User: Which surface of the target, a DNA glycosylase from Actinomycetota, does this nanobody cover?

Target: MSESLDDLPEVADLAGPGMRLLLVGINPSPLTARTGYHFAHPGNRFYPALRRAGVLPEAARTPELAAPVLVERGVGITNLSPRPTARADELDDEEVRAGRERVTAAVRAHGPRVVAVAGVTSYRVAFADRRARLGRQAHDLEGAELWVVPNPSGLNAHATIDSLARDYREVAEAAGVPLDDVPTLP

Starting nanobody: QVQLVETGGGLVQAGGSLRLSCAASGNISSINIMGWFRQAPGKQRELVAAILKIDVPLYADSVKGRFTISRDNTKGSVYLQMNSLKPEDTAVYYCAATENPLDFINYKYWGRGTQVTVSS

Structure prediction before any mutation:
Amino acid sequence: MSESLDDLPEVADLAGPGMRLLLVGINPSPLTARTGYHFAHPGNRFYPALRRAGVLPEAARTPELAAPVLVERGVGITNLSPRPTARADELDDEEVRAGRERVTAAVRAHGPRVVAVAGVTSYRVAFADRRARLGRQAHDLEGAELWVVPNPSGLNAHATIDSLARDYREVAEAAGVPLDDVPTLP
Amino acid sequence: QVQLVETGGGLVQAGGSLRLSCAASGNISSINIMGWFRQAPGKQRELVAAILKIDVPLYADSVKGRFTISRDNTKGSVYLQMNSLKPEDTAVYYCAATENPLDFINYKYWGRGTQVTVSS
């Protein structure tokens, strides 16, 4: 018997003390909901991009191994919506818009220096800013710098592991996240 | 329901060592993260070290290189080896545990604490 998406538990945020960077995904995939680890789909380029960026060491090959390293380096993860779907476009705009309050609460609770939303389209809906572009936004959120980075999903045809690594390293540098030395990104 | 009992605290000279132990009992199969917190008089409680069920540790900067956390998943025990102790390490040390593998801040189960005093 296959499990209904409605039966999957909500995914807990990744959080630790001294958070510097809060990364905001759109919502969990079904695999993320089943495993409990963010960006868990094998086609998702989040972990390869973070390794290429020096945010994670090469030894952090799995989400389970990566989580304590991220926390130690001051990186947290939440989502705009807790509801798992196969695709982010299955969320209606009301759910995505409610994500602004969810993220605001997480920023208040953890006090990161930088909060970065992973997805321009969802950012535009959640923050009611249809002209928003990648990078640092003009307004802060509860004292944190507010950034938009590309969606790391394998479905994002506009990004490669190298281009994601450039964008994620930039935001990690802005947040003061400790970084490993890595070969120069093209 | 999980219960945590700390042992191993005491008085030690600066530069000395202590080993704290924490025994978990009850429904310990649900525990993922175990850790040690400390609270000095007049200060907020702070994370010292945590260790996941997969035996991966995390340390506060102030103790890195001096303290080592380890666990025995079979016994439900966690240990903190504290070397090169300093007077600022003086605190009540609490064992804590949570089922949540992603939240290193909020722990569901707490021990009563054990006093560690480091004299100069």
């Amino acid at each position: 018997m296959s499990e209904s998406l409605d039966d999957l538990p909500e995914v807990a945020d990744l959080a630790g003390p001294g958070m510097r960077l809060l990364l905001v995904g759109i919502n969990p995939s079904p695999l993320t909901a089943r495993t409990g680890y963010h960006f868990a789909h094998p086609g998702n380029r989040f972990y390869p991009a973070l390794r290429r960026a020096g945010v994670l060491p090469e030894a952090a090959r799995t989400p389970e191994l990566a989580a304590p390293v991220l926390v130690e380096r001051g990186v947290g993860i939440t989502n705009l919506s807790p509801r798992p779907t196969a695709r982010a476009d299955e969320l209606d705009d009301e759910e995505v818009r409610a994500g602004r309050e969810r993220v605001t609460a997480a920023v208040r609770a953890h006090g990161p220096r930088v909060v970065a939303v992973a997805g321009v389209t969802s950012y535009r809906v959640a923050f009611a800013d249809r002209r928003a572009r990648l990078g640092r936004q003009a307004h802060d959120l509860e004292g944190a710098e507010l950034w938009v980075v590309p969606n790391p999903s394998g479905l994002n045809a506009h990004a490669t592991i190298d281009s994601l690594a450039r964008d994620y390293r930039e935001v990690a540098e802005a947040a003061g996240v400790p970084l490993d030395d890595v070969p120069t990104l093209p | 329901q999980v219960q945590l009992v700390e042992t191993g605290g005491g008085l030690v000279q600066a530069g000395g060592s202590l080993r704290l132990s924490c025994a978990a009992s009850g429904n310990i199969s649900s525990i993922n993260i175990m850790g040690w917190f400390r609270q000095a008089p007049g200060k907020q409680r702070e994370l010292v070290a945590a260790i996941l069920k997969i035996d991966v540790p995390l340390y506060a900067d102030s103790v890195k290189g001096r303290f080592t956390i380890s666990r025995d998943n079979t016994k439900g025990s966690v240990y903190l080896q504290m070397n090169s102790l300093k007077p600022e390490d003086t605190a009540v040390y609490y064992c804590a545990a949570t089922e949540n593998p992603l939240d290193f801040i909020n722990y569901k189960y707490w021990g009563r604490g054990t006093q560690v005093t480091v004299s100069s």

Model: It covers a loop patch, including target residues Asp13 to Pro17 and Tyr37, and a helical face bearing Glu64, Pro68, Val71 and Glu72. The binder's CDR3 lies mainly on the loops and its CDR2 on the helix. Numbering is sequential along each chain and follows no antibody scheme. All structures and binding effects here, however believable, are computed rather than measured.

User: Take that design as the parent. Binder Leu102 touches target Asp13, Leu14 and Tyr37, with a backbone hydrogen bond to Ala15. What does Leu102Lys do?

Model: The variant scores far below the parent and has no reliable pose. This partly hydrophobic site may tolerate a long, charged side chain poorly.

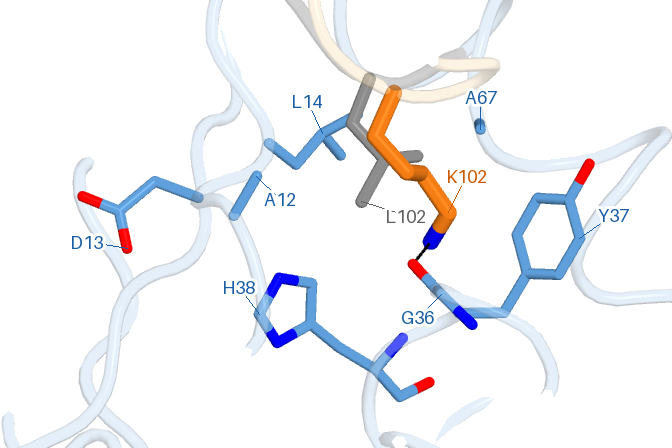
Leu102Lys near target Asp13, Leu14 and Tyr37, with the old side chain gray, the new one orange and target residues blue. Each close-up shows one of several predicted models, with close polar atoms joined by dashes; only those that persist from model to model count as bonds in the text.

User: What about Leu58Gln+Ile105Tyr? Leu58 rests against target Val71 and Glu72, and Ile105 against Ala15, Gly16 and Pro17.

Model: The pair is predicted to be very harmful, leaving the binder's placement uncertain. Added polarity at 58 or bulk at 105 could be responsible.

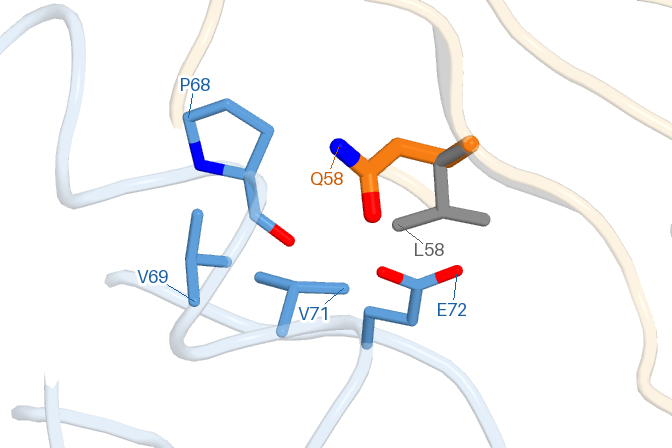
Leu58Gln overlaid on the parent's pose, near target Val71 and Glu72.

User: Leu52 in CDR2 touches target Pro68. How does Leu52Phe fare?

Model: It is a much poorer predicted binder. No dependable pose emerges, perhaps because the ring is too large to fit against the helix.

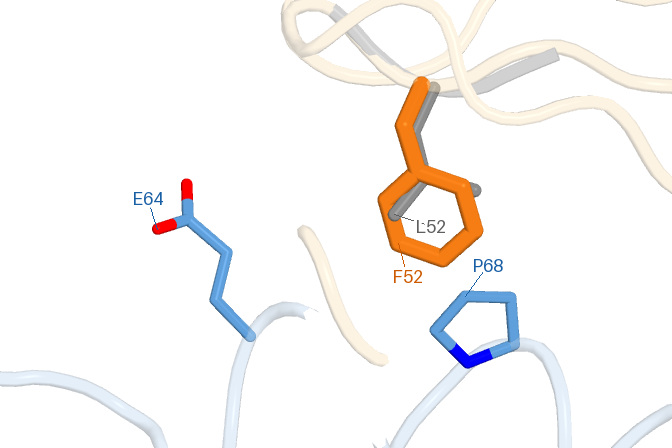
Leu52Phe beside target Glu64 and Pro68.

User: Asp103 in CDR3 only grazes target Asp13 and Ala15. And Asp103Asn?

Model: It is inferior by the score. Asparagine removes the charge and brushes only Ala15, but such faint contacts do not explain the drop.

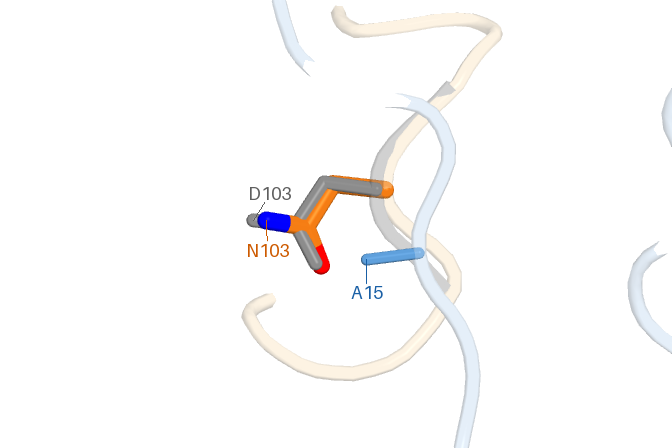
Asp103Asn beside target Ala15.

User: What if Leu52, on target Pro68, gets the edit Leu52Thr?

Model: This variant scores far above the parent and replaces it. Threonine keeps the Pro68 contact, and binder Ile54 now also reaches target Leu65. The smaller side chain probably lets CDR2 settle against the helix.

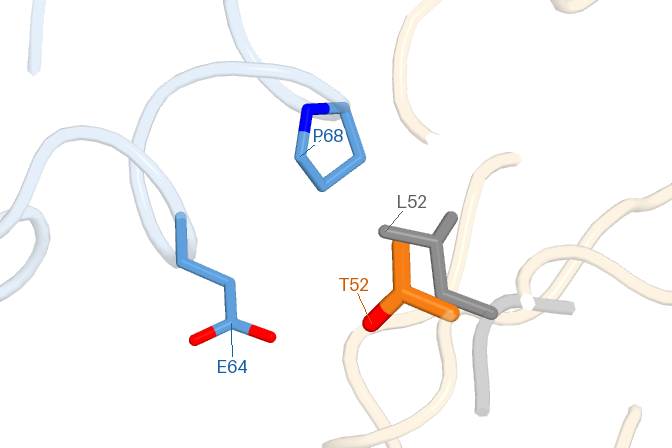
Leu52Thr beside target Glu64 and Pro68.

User: Binder Phe104 meets target Pro68 and Val71 and shares a backbone hydrogen bond with Ala15, while Ile105 covers Ala15 to Pro17. What does Phe104Val+Ile105Leu give?

Model: A far poorer predicted binder, without a trustworthy pose. Valine may be too short to bridge loop and helix, though the edits cannot be separated.

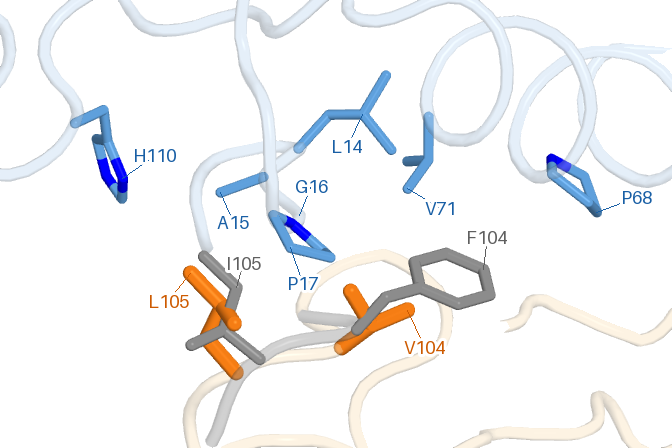
Phe104Val+Ile105Leu near target Ala15, Pro17, Pro68 and Val71.

User: And Phe104Arg+Ile105Leu, starting from those same contacts?

Model: It is also far inferior by the score, with no settled pose. Arginine's charge probably suits target Pro68 and Val71 poorly, but the shared Ile105Leu could contribute to both results.

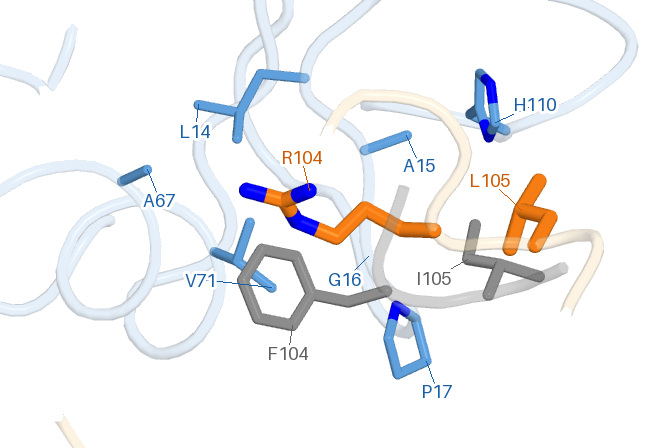
Phe104Arg+Ile105Leu overlaid on the parent's pose, near target Ala15, Pro17 and Val71.

User: Binder Leu58 now touches target Pro68, Val71 and Glu72, and Asp103 skims Asp13 and Ala15. How about Leu58Lys+Asp103Ile?

Model: It is predicted to be strongly harmful, and no reliable complex forms. Any attraction between lysine and Glu72 may be outweighed by disturbed packing or the loss of Asp103.

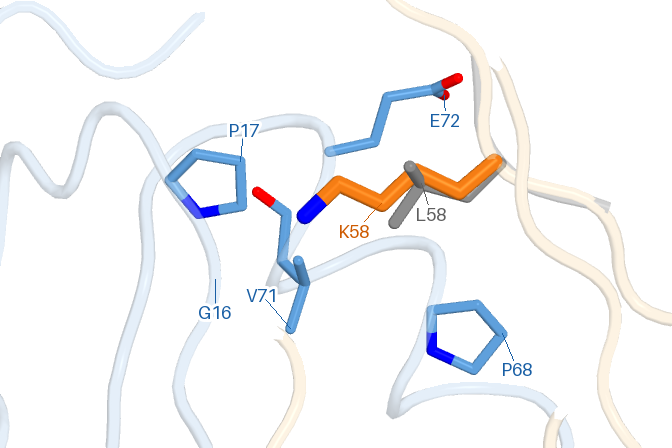
Leu58Lys overlaid on the parent's pose, near target Pro68, Val71 and Glu72.

User: What does Leu58Phe alone do on that helical patch?

Model: It scores below the parent. The ring keeps target Val71 and Glu72 but trades Pro68 for Pro17. Binder Pro101 gains target Tyr37, while binder Ile105 loses Pro17 and binder Tyr59 loses its backbone hydrogen bond to Glu72. The extra bulk seems to shift its neighbours.

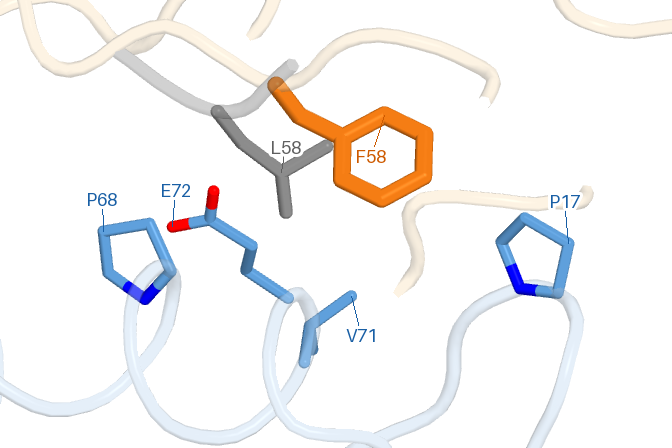
Leu58Phe among target Pro17, Pro68, Val71 and Glu72.

User: Tyr107 in CDR3 has no lasting target contact. Does Tyr107Phe matter?

Model: It is predicted to be helpful and is carried forward. Phenylalanine makes no steady contact either, so the interface does not explain the benefit of dropping the hydroxyl.

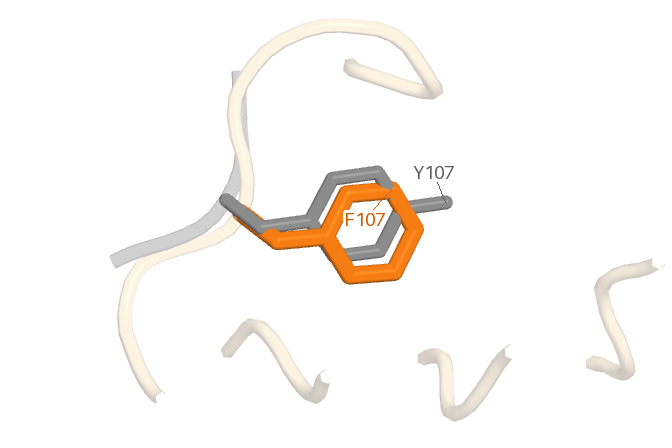
Tyr107Phe, with no target residue close enough to draw.

User: And Leu58Asn, where leucine sits on target Pro68, Val71 and Glu72?

Model: That is a poorer predicted binder. Asparagine retains only Glu72, and binder Val56 loses target Leu65. A short polar side chain likely covers this hydrophobic patch less well.

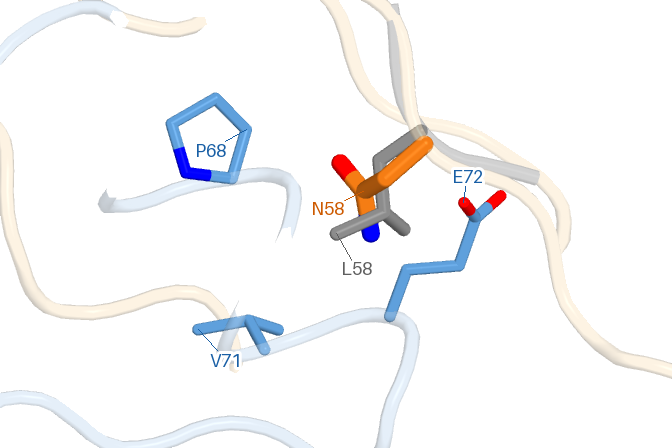
Leu58Asn near target Pro68, Val71 and Glu72.

User: What about Asp55Gly+Leu102Asn? Asp55 in CDR2 lacks steady contacts. Leu102 touches target Ala12, Asp13, Leu14 and Tyr37 and hydrogen-bonds to Ala15.

Model: The pair is superior by the score, and both edits join the parent. Asn102 gives up Tyr37, keeps the rest and adds hydrogen bonds to the target backbone at Ala12 and Gly36. Its short amide plausibly suits these loops, although Gly55 may also contribute.

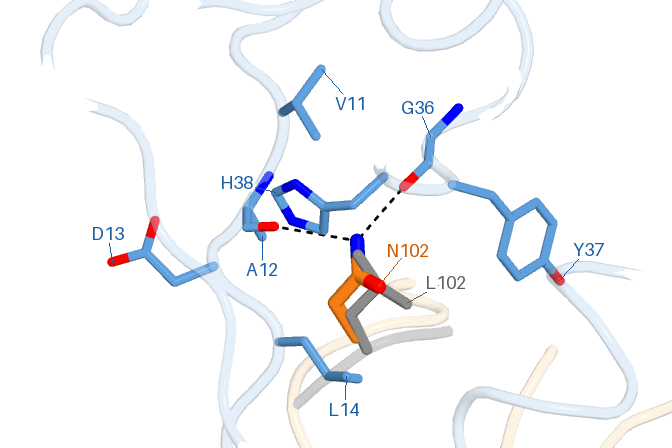
Leu102Asn near target Ala12, Asp13, Leu14 and Gly36.

User: With Asn102 bonded to target Ala12, Ala15 and Gly36, how does Asn102Tyr fare?

Model: It scores far below the parent. Tyrosine reaches target Tyr37, His38 and Ala67 and hydrogen-bonds to Tyr47 and the His38 backbone, but loses the Ala12 and Gly36 bonds. A compact fit apparently matters more than extra contacts.

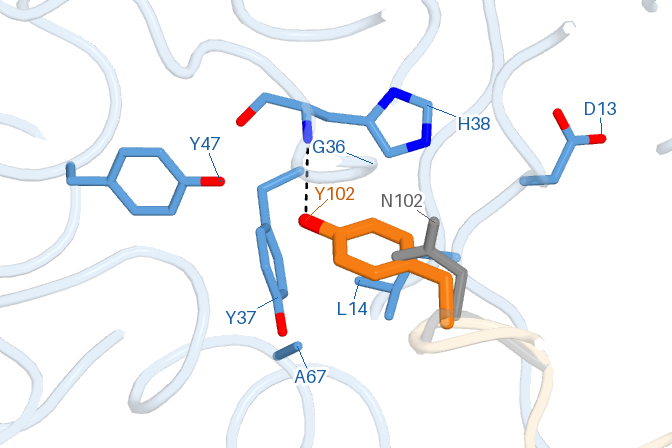
Asn102Tyr near target Tyr37, His38, Tyr47 and Ala67.

User: Binder Thr52 leans on target Pro68. What does Thr52Asp do?

Model: It is predicted to be very harmful. Aspartate hardly reaches target Glu64 or Pro68. It lacks threonine's methyl group, and Glu64 may repel its charge.

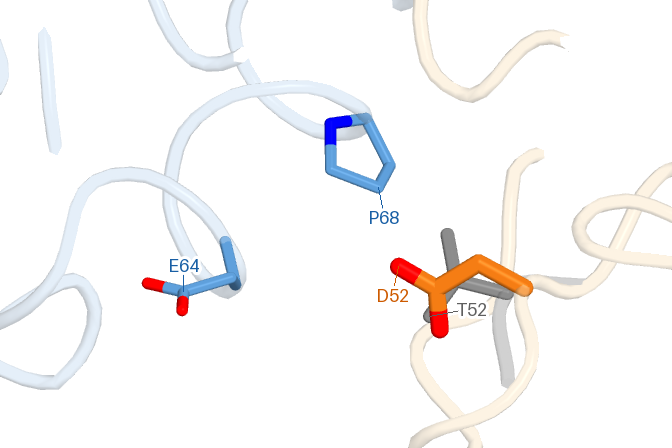
Thr52Asp beside target Glu64 and Pro68.

User: Ile54 in CDR2 touches target Glu64 and Leu65. And Ile54Leu?

Model: It scores about level with the parent, which is retained. Leucine makes the same contacts, suggesting that either branching pattern fits.

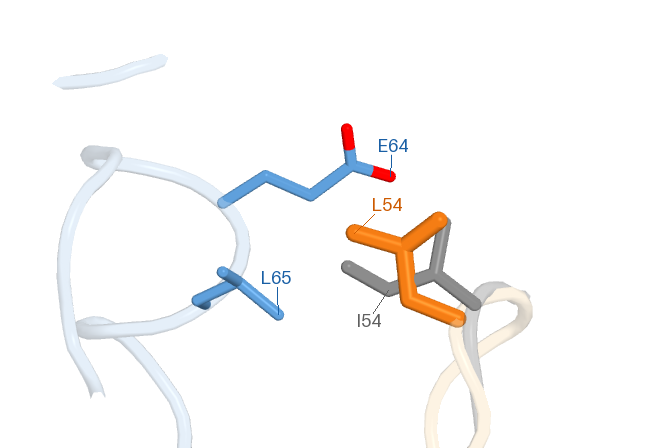
Ile54Leu beside target Glu64 and Leu65.

User: The backbone of binder Tyr59 hydrogen-bonds to target Glu72. What about Tyr59Asn?

Model: It is predicted to be harmless but brings no gain, so Tyr59 stays. The bond persists, presumably because it does not need the ring.

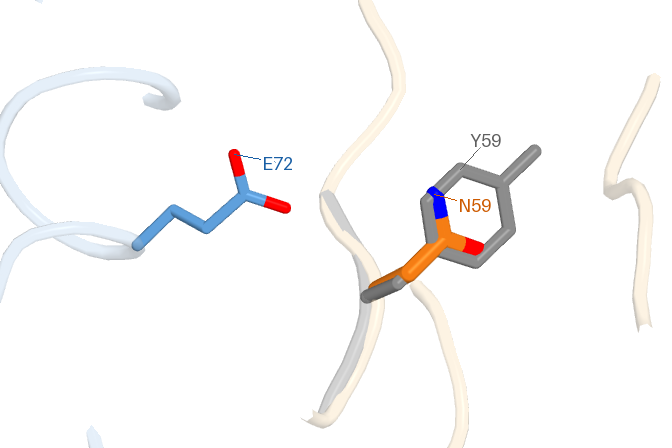
Tyr59Asn beside target Glu72.

User: Binder Ile105 now lies on target Ala15 and Gly16. How does Ile105His compare?

Model: It is inferior by the score. Histidine keeps only Gly16, although binder Phe104 gains target Leu14. A flat, polar ring probably fits this loop less snugly.

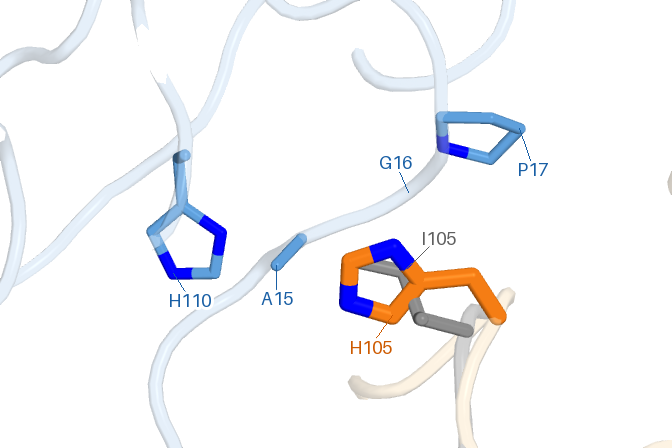
Ile105His near target Ala15, Gly16 and Pro17.

User: And Ile54Val+Asn102Gln? Ile54 touches target Glu64 and Leu65, while Asn102 bonds to Ala12, Ala15 and Gly36.

Model: The variant is a poorer predicted binder. Val54 loses Leu65, and Gln102 swaps the Ala12 and Gly36 bonds for one to the target's His38 backbone. Nearby CDR3 residues gain contacts, but binder Val56, Leu58 and Tyr59 lose their links to target Leu65, Pro68 and Glu72, respectively. Either edit might loosen CDR2 from the helix.

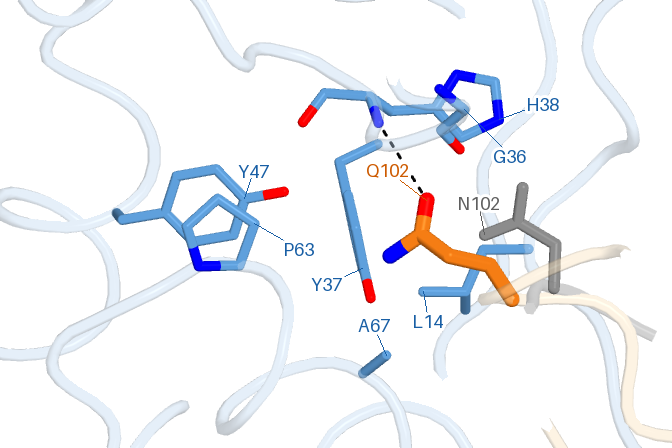
Asn102Gln near target Leu14, Tyr37, His38 and Ala67.

User: Which design is best overall?

Model: The one carrying Leu52Thr+Asp55Gly+Leu102Asn+Tyr107Phe, which scores far above the start.

Final nanobody: QVQLVETGGGLVQAGGSLRLSCAASGNISSINIMGWFRQAPGKQRELVAAITKIGVPLYADSVKGRFTISRDNTKGSVYLQMNSLKPEDTAVYYCAATENPNDFINFKYWGRGTQVTVSS

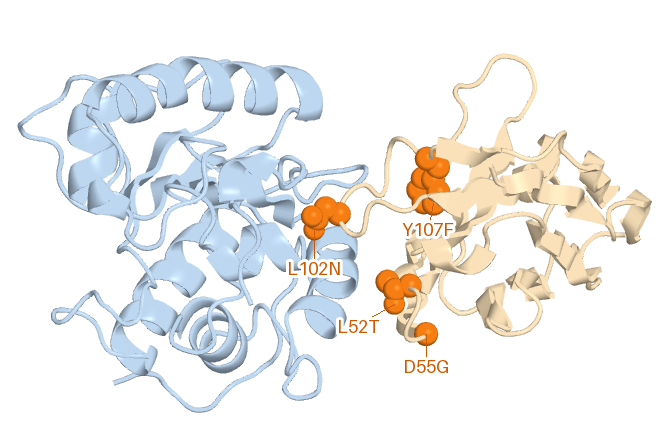
The final complex, with the target pale blue, the binder pale orange and side chains that differ from the start as orange spheres.

User: What does this target want from a binder?

Model: On the helix, the predictions favor small, uncharged threonine at binder position 52 against target Pro68, isoleucine or leucine at 54 against Leu65, and leucine at 58 across Pro68, Val71 and Glu72. Target Glu72 also accepts a backbone hydrogen bond from binder position 59 and forms a salt bridge with binder Lys64.

On the loops, they favor a CDR3 whose backbone pairs with target Ala15 through positions 102 and 104. A short amide at 102 and phenylalanine at 104 appear suitable, though much of that evidence comes from paired edits. Binder Ile105, Asp103 and Phe107 are also preferred, the last two for unclear reasons.

They disfavor bulk or negative charge at binder position 52, an aromatic or polar side chain at 58, lysine or tyrosine at 102, and histidine at 105.